Designing a minibinder against a Bacillus TIGR01741 family protein

Target sequence: METKEMEVLHREIAEELNGMIPVEWDTIWMYAEMLDDSASALFYFTVPNKEEYYYSHNIPEQFQVSEDTYDSLLINLQRKLRRLREEYAKVHSDKWTTVTMKLTASGKMSINFGYEDILSLGINMPKRIAIWAYENLGIYPKRKSVRDFLEEYIENKEENN

Starting binder: MSRRSVEIQRTAEELAAALDSDDDAKVISLAQKLEELIENGRVSSSEARFALFDVLQALRERR

This is the structural model for those sequences.
Amino acid sequence: METKEMEVLHREIAEELNGMIPVEWDTIWMYAEMLDDSASALFYFTVPNKEEYYYSHNIPEQFQVSEDTYDSLLINLQRKLRRLREEYAKVHSDKWTTVTMKLTASGKMSINFGYEDILSLGINMPKRIAIWAYENLGIYPKRKSVRDFLEEYIENKEENN
Amino acid sequence: MSRRSVEIQRTAEELAAALDSDDDAKVISLAQKLEELIENGRVSSSEARFALFDVLQALRERR
Repeated sequence: METKEMEVLHREIAEELNGMIPVEWDTIWMYAEMLDDSASALFYFTVPNKEEYYYSHNIPEQFQVSEDTYDSLLINLQRKLRRLREEYAKVHSDKWTTVTMKLTASGKMSINFGYEDILSLGINMPKRIAIWAYENLGIYPKRKSVRDFLEEYIENKEENN
Repeated sequence: MSRRSVEIQRTAEELAAALDSDDDAKVISLAQKLEELIENGRVSSSEARFALFDVLQALRERR
């Protein structure tokens, strides 16, 4: 169930993501983890005529944006995500802990929530990001320990399906 | 969200991505930056765990 306030926040989050990318882009995939006193947000994007994914936190180095400017934009994104979580909790009994937003240059948007207790999963941050990137982007980690973990995770998910 | 908390979390996520690269100098530089931010920032144990603990530990164990 979405409220009018949540619909406004969806648009504001999409506008914030657009303002964080200093070049034309085709698609954005955002991943965020939200706890009561901790938060993270990151995204990947594609640009026209290139098939690679660009990682959000490389923007300062790749496009000559100061870290101070980038971090101010990231703070704004996280504040809007925190507000979205607050508005969500007004009309739902559960609080989401993860969110994925996909946005295309044509204006199509999707948003999906997860409810896992992040700190109790026993899966460290590189592995959580690897799961998300595989499921949403189809990319595979190069580091063997994370790759081996991901393969076991995929096998367990298929067996329980 | 505080400016320091965002900087810590972003640096952790940069380090996580860099661990999948061959750039050892960048990995070391980000790890050092991250330790300094945590020590200087007086972050809570919950923030430290959320942001970074496992990433720094993985770096130390893999090296």

All structures and outcomes described here come from computation, and none from experiment.

1. Problem: With the starting design as the baseline, how does Arg3Tyr in the binder's first helix fare? Solution: Predicted affinity decreases sharply. Arg3 forms a salt bridge with target Asp68 and rests against Asp71 and Ile75, whereas the variant has no reliable placement. Tyrosine probably cannot replace a positive charge on this acidic surface.

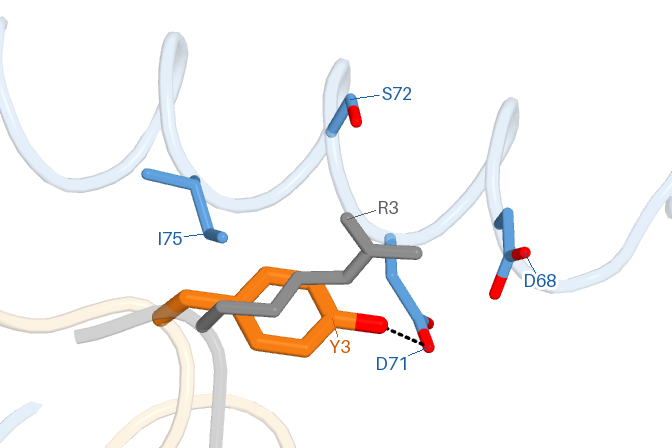
Arg3Tyr beside target Asp68, Asp71 and Ile75, with the old side chain gray, the new one orange and target residues blue. The close-ups each come from a single predicted structure, whose polar contacts are dashed; the description keeps to bonds found in a majority of the models.

2. Problem: What follows from Ala12Val in the first helix? Solution: The variant ranks far lower. Ala12 only grazes target Met125, and with valine the binding mode becomes uncertain. A branched side chain may crowd the site or weaken the helix.

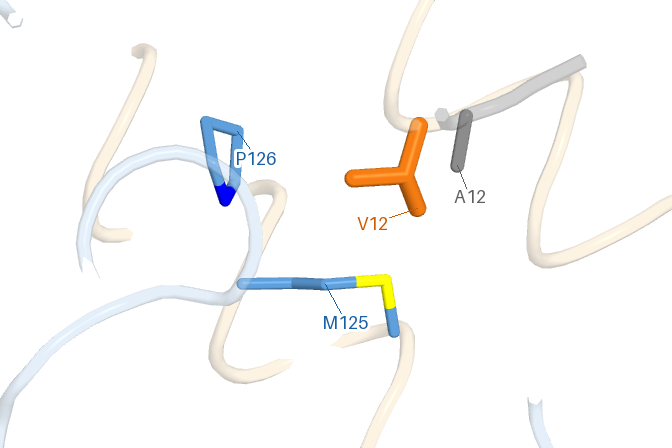
Ala12Val near target Met125 and Pro126.

3. Problem: How does Phe50Glu in the third helix compare? Solution: It is computed to be strongly unfavorable. Phe50 covers target Glu33, Leu35, Ser38, Ala39 and Ser40, and the variant does not dock convincingly. Glutamate likely sacrifices hydrophobic contact while bringing negative charge toward target Glu33.

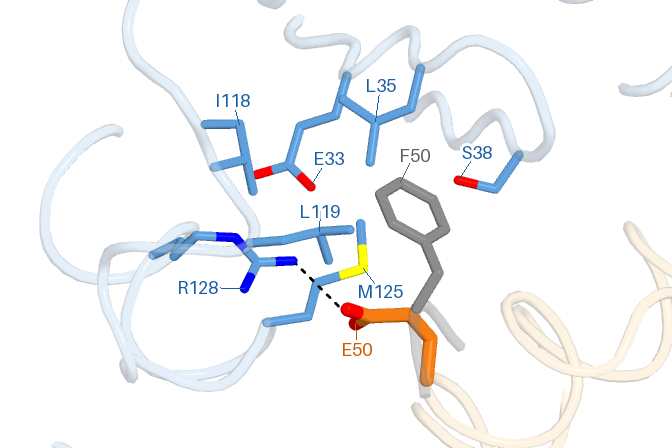
Phe50Glu with target Glu33, Leu35, Ser38 and Leu119.

4. Problem: What does Glu14His do in the first helix? Solution: Predicted affinity decreases. Glu14 lies against target His57, close to the like-charged Glu67, while histidine only brushes His57 and Asn58. Binder Arg10 also leaves target Leu74, and Glu13 loses its backbone hydrogen bond to target Tyr55. These losses may outweigh the relieved repulsion and new contacts elsewhere.

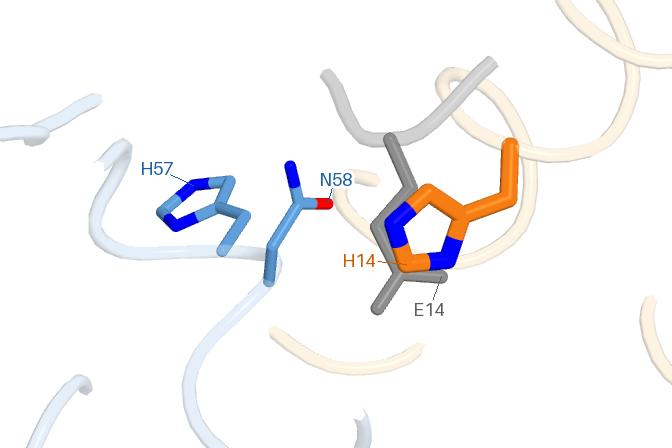
Glu14His beside target His57 and Asn58.

5. Problem: Where does Val6Thr, in the first helix, rank? Solution: It falls far below the baseline. Val6 sits against target Leu74 and Ile75, but the threonine variant finds no dependable pose. The side chains are similar in shape, which suggests that this greasy patch disfavors a hydroxyl.

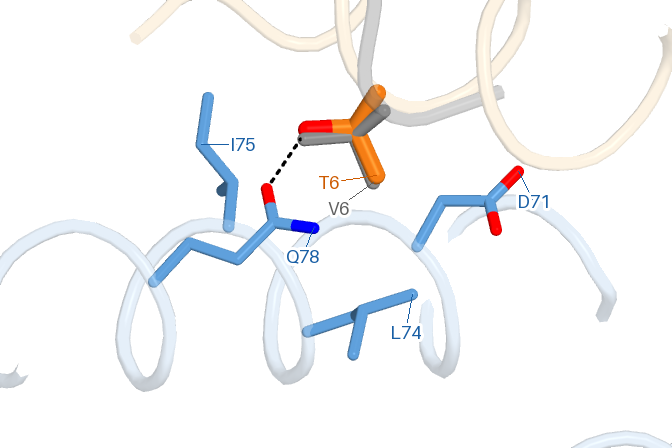
Val6Thr facing target Leu74 and Ile75.

6. Problem: What is the effect of Phe50Tyr in the third helix? Solution: Predicted affinity drops steeply. The fit of Phe50 over target Leu35 and its neighbors gives way to an uncertain complex. Together with Phe50Glu, this suggests that the site resists polar groups even when the ring is kept.

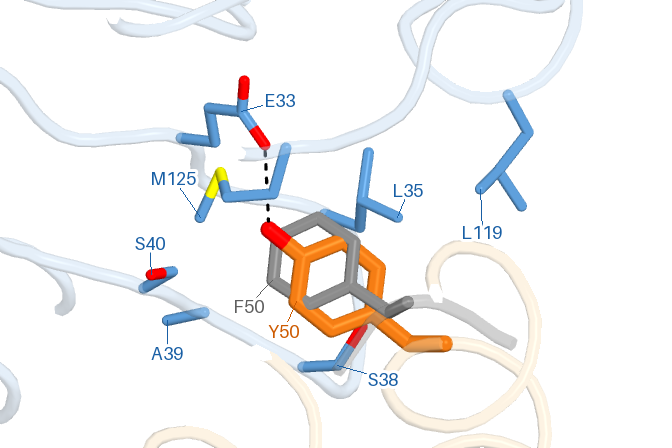
Phe50Tyr with target Glu33, Leu35, Ser38, Ala39 and Ser40.

7. Problem: How does Lys26Trp in the second helix fare? Solution: It is computed to be unfavorable. Lysine's salt bridge to target Glu61 is exchanged for tryptophan contact with Arg143. The binder newly reaches target Leu119, Gly122 and Ser145 but loses contacts along its first helix, and apparently the gains do not compensate.

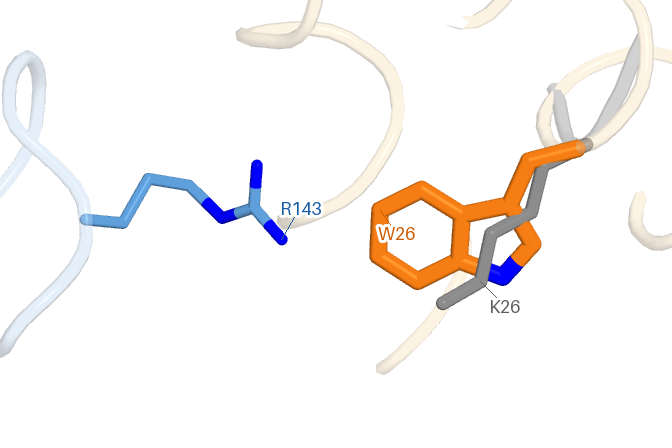
Lys26Trp near target Arg143, with the old binder laid onto the new pose.

8. Problem: What happens with Asp54Asn in the third helix? Solution: The variant ranks much lower. Asp54 rests against target Asn124, and with asparagine the binder cannot be placed reliably. The negative charge may matter, though that contact alone does not explain so large an effect.

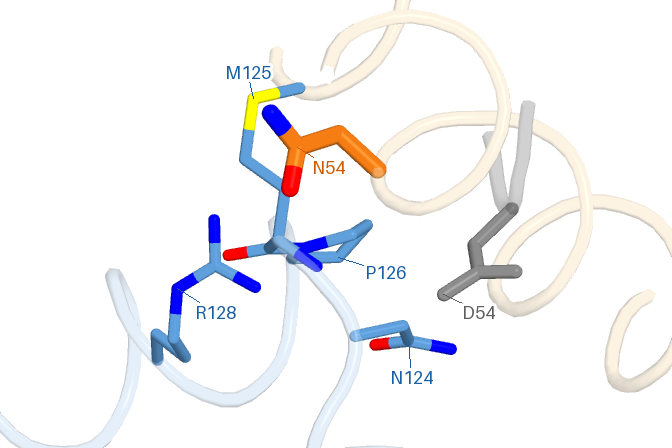
Asp54Asn near target Asn124, Met125 and Arg128, with the variant laid onto the earlier design's pose.

9. Problem: What comes of Leu19Gln, late in the first helix? Solution: Predicted affinity decreases greatly. Leu19 hydrogen-bonds to target Arg143 through its backbone, and the variant has no settled pose. Glutamine could make the same bond, so leucine may instead matter for the binder's own packing.

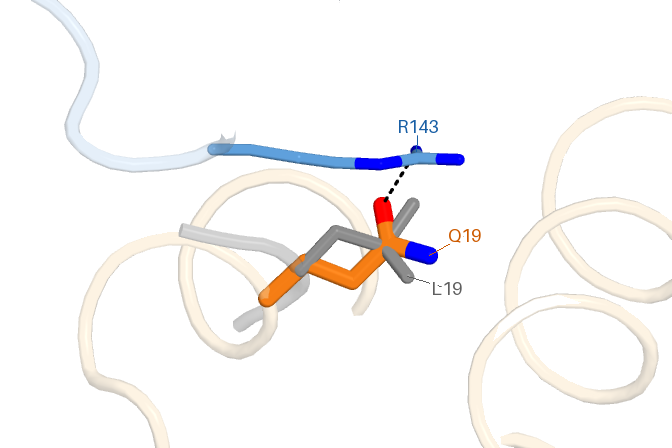
Leu19Gln beside target Arg143.

10. Problem: How does Glu47Tyr in the third helix compare? Solution: It ranks lower. Glu47 makes only glancing contact with target Asp37 and Ser38, and the tyrosine variant's position is uncertain. Little direct contact is at stake, so the large, rigid ring may simply fit poorly.

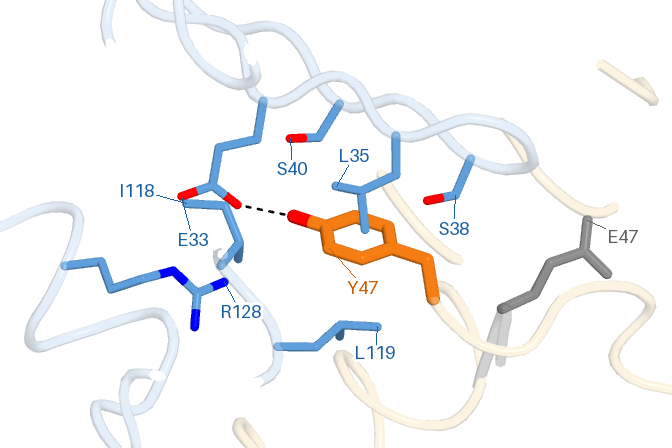
Glu47Tyr with target Glu33, Leu35, Ser38 and Leu119.

11. Problem: What does Lys26Phe do in the second helix? Solution: It is computed to be highly unfavorable. Phenylalanine cannot keep lysine's salt bridge to target Glu61, and no trustworthy pose emerges. Both aromatic replacements rank below lysine, pointing to the value of its charge.

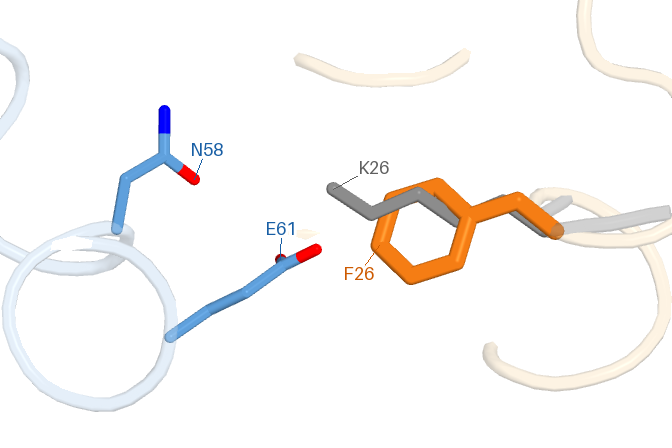
Lys26Phe near target Asn58 and Glu61, with the variant laid onto the earlier design's pose.

12. Problem: Where does Ser46Tyr, in the third helix, rank? Solution: It lands far below the baseline. Ser46 hydrogen-bonds to target Asp37, while the variant lacks a well-defined binding mode. Tyrosine holds its hydroxyl much farther out and is probably too bulky beside this target loop.

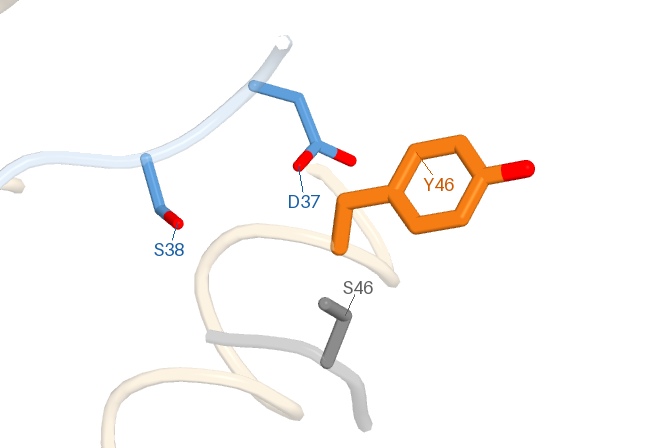
Ser46Tyr beside target Asp37 and Ser38.

13. Problem: What follows from Ala17His in the first helix? Solution: Predicted affinity increases greatly, and this variant becomes the baseline. Alanine contacts target Tyr55, while histidine reaches both Tyr55 and Tyr44. Its ring plausibly fills this aromatic site better than a methyl group. Elsewhere, binder Arg3 gains contact with target Ser72 and binder Phe50 loses contact with target Glu33.

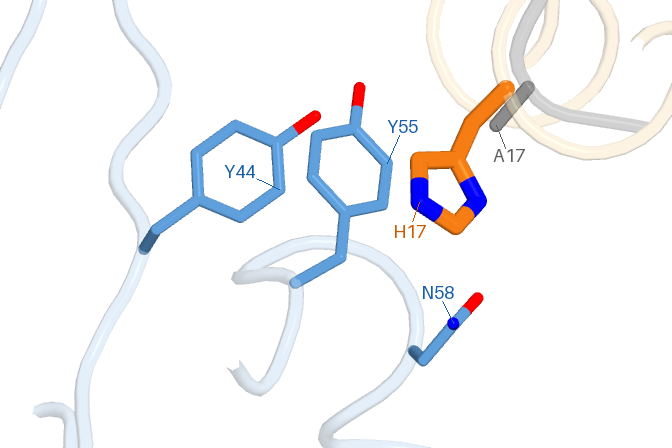
Ala17His with target Tyr44, Tyr55 and Asn58.

14. Problem: What is the effect of adding Glu47Leu in the third helix? Solution: It is computed to be favorable and joins Ala17His in the baseline. Glu47 rests on target Ser38, whereas leucine spreads across Glu33, Leu35, Ser38 and Ala39 and hydrogen-bonds to Ser38 through its backbone. A nonpolar side chain smaller than tyrosine seems to suit this patch. Binder Ala51 and Asp54 also gain contact with target Met125 and Pro126, respectively, although His17 no longer reaches target Tyr44.

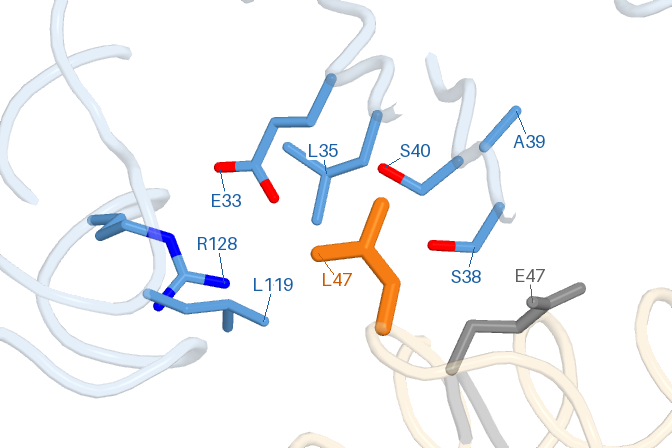
Glu47Leu with target Glu33, Leu35, Ser38 and Ala39.

15. Problem: How does Leu19Met in the first helix fare against this baseline? Solution: The variant ranks lower. Either side chain merely skims target Arg143, but binder Ser46 loses its backbone hydrogen bond to target Asp37, and binder Asp54 leaves target Pro126. As with glutamine, the effect may be indirect, arising from packing within the binder.

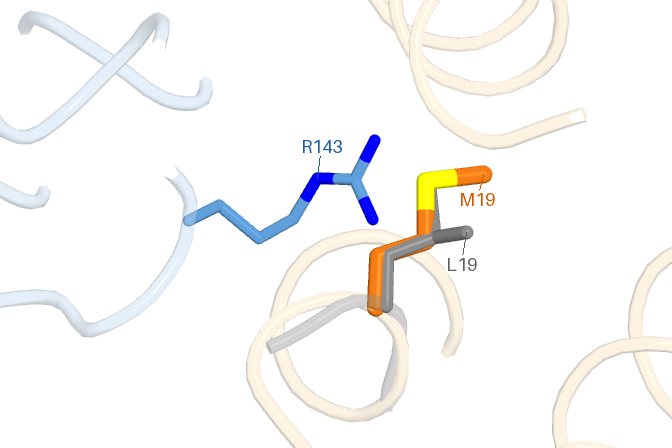
Leu19Met beside target Arg143.

16. Problem: What happens with Met1Arg at the binder's N-terminus? Solution: Predicted affinity decreases. Methionine lies against target Gln78, while arginine gives up that contact and sits near target Arg79. Repulsion between the positive charges is a likely cause.

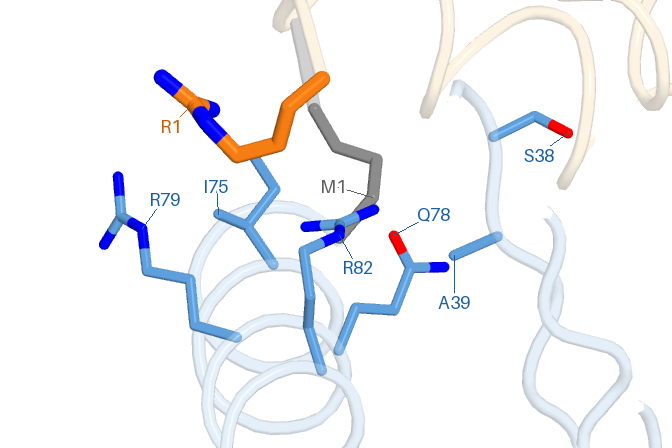
Met1Arg near target Gln78, Arg79 and Arg82.

17. Problem: What comes of Ser21Gln in the loop after the first helix? Solution: It is computed to be unfavorable. Ser21 has no lasting target contact, and glutamine only just reaches target Lys142. Neighboring binder Asp20 loses both its packing against Lys142 and its hydrogen bond to that residue's backbone. This may outweigh gains elsewhere, including a salt bridge from binder Arg3 to target Asp68.

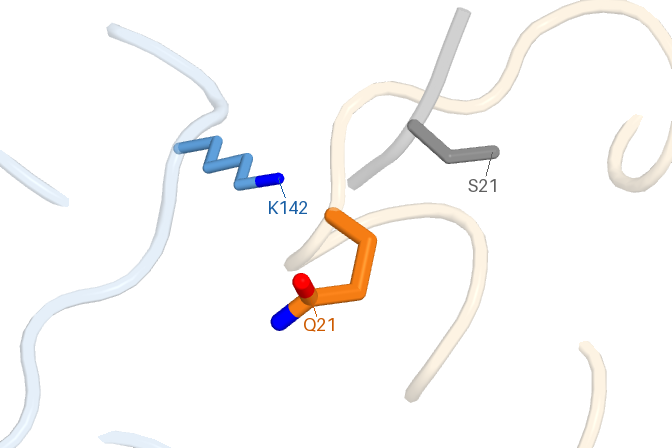
Ser21Gln beside target Lys142.

The best design overall is Ala17His/Glu47Leu, which ranks far above the start and has a confidently predicted interface.

Final binder: MSRRSVEIQRTAEELAHALDSDDDAKVISLAQKLEELIENGRVSSSLARFALFDVLQALRERR

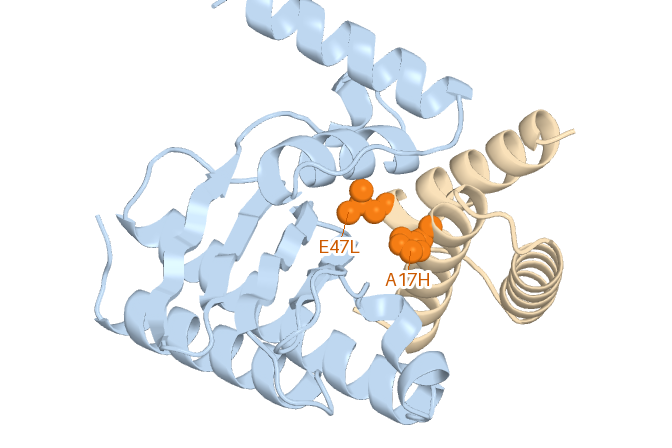
The final complex, with the target pale blue, the binder pale orange and the side chains that differ from the start shown as orange spheres.

What does this target want from a binder? The predictions favor positive side chains facing its acidic helices: binder Arg3 near target Asp68, Arg10 at target Glu67 and Asp71, Lys26 at target Glu61, and Lys33 at target Glu67. Of these, only Arg3 and Lys26 are tested by mutation. Nonpolar side chains are favored at binder Val6, against target Leu74 and Ile75, and at binder Leu47, over the patch around target Leu35. Binder Phe50 contacts target Leu119 in the final model, and histidine is preferred to alanine at binder position 17, against target Tyr55.

The predictions also favor keeping the binder's hydrogen-bonding residues: Ser46 at target Asp37, Asp54 at the backbone of target Met125, and Asp20 at the backbone of target Lys142 and Arg143. Binder Glu14 and Leu19 outrank their tested replacements. The changes to avoid in the binder are polar groups at positions 6 and 50, aromatic rings at 3, 26, 46 and 47, extra bulk at 12 and 21, and arginine at position 1.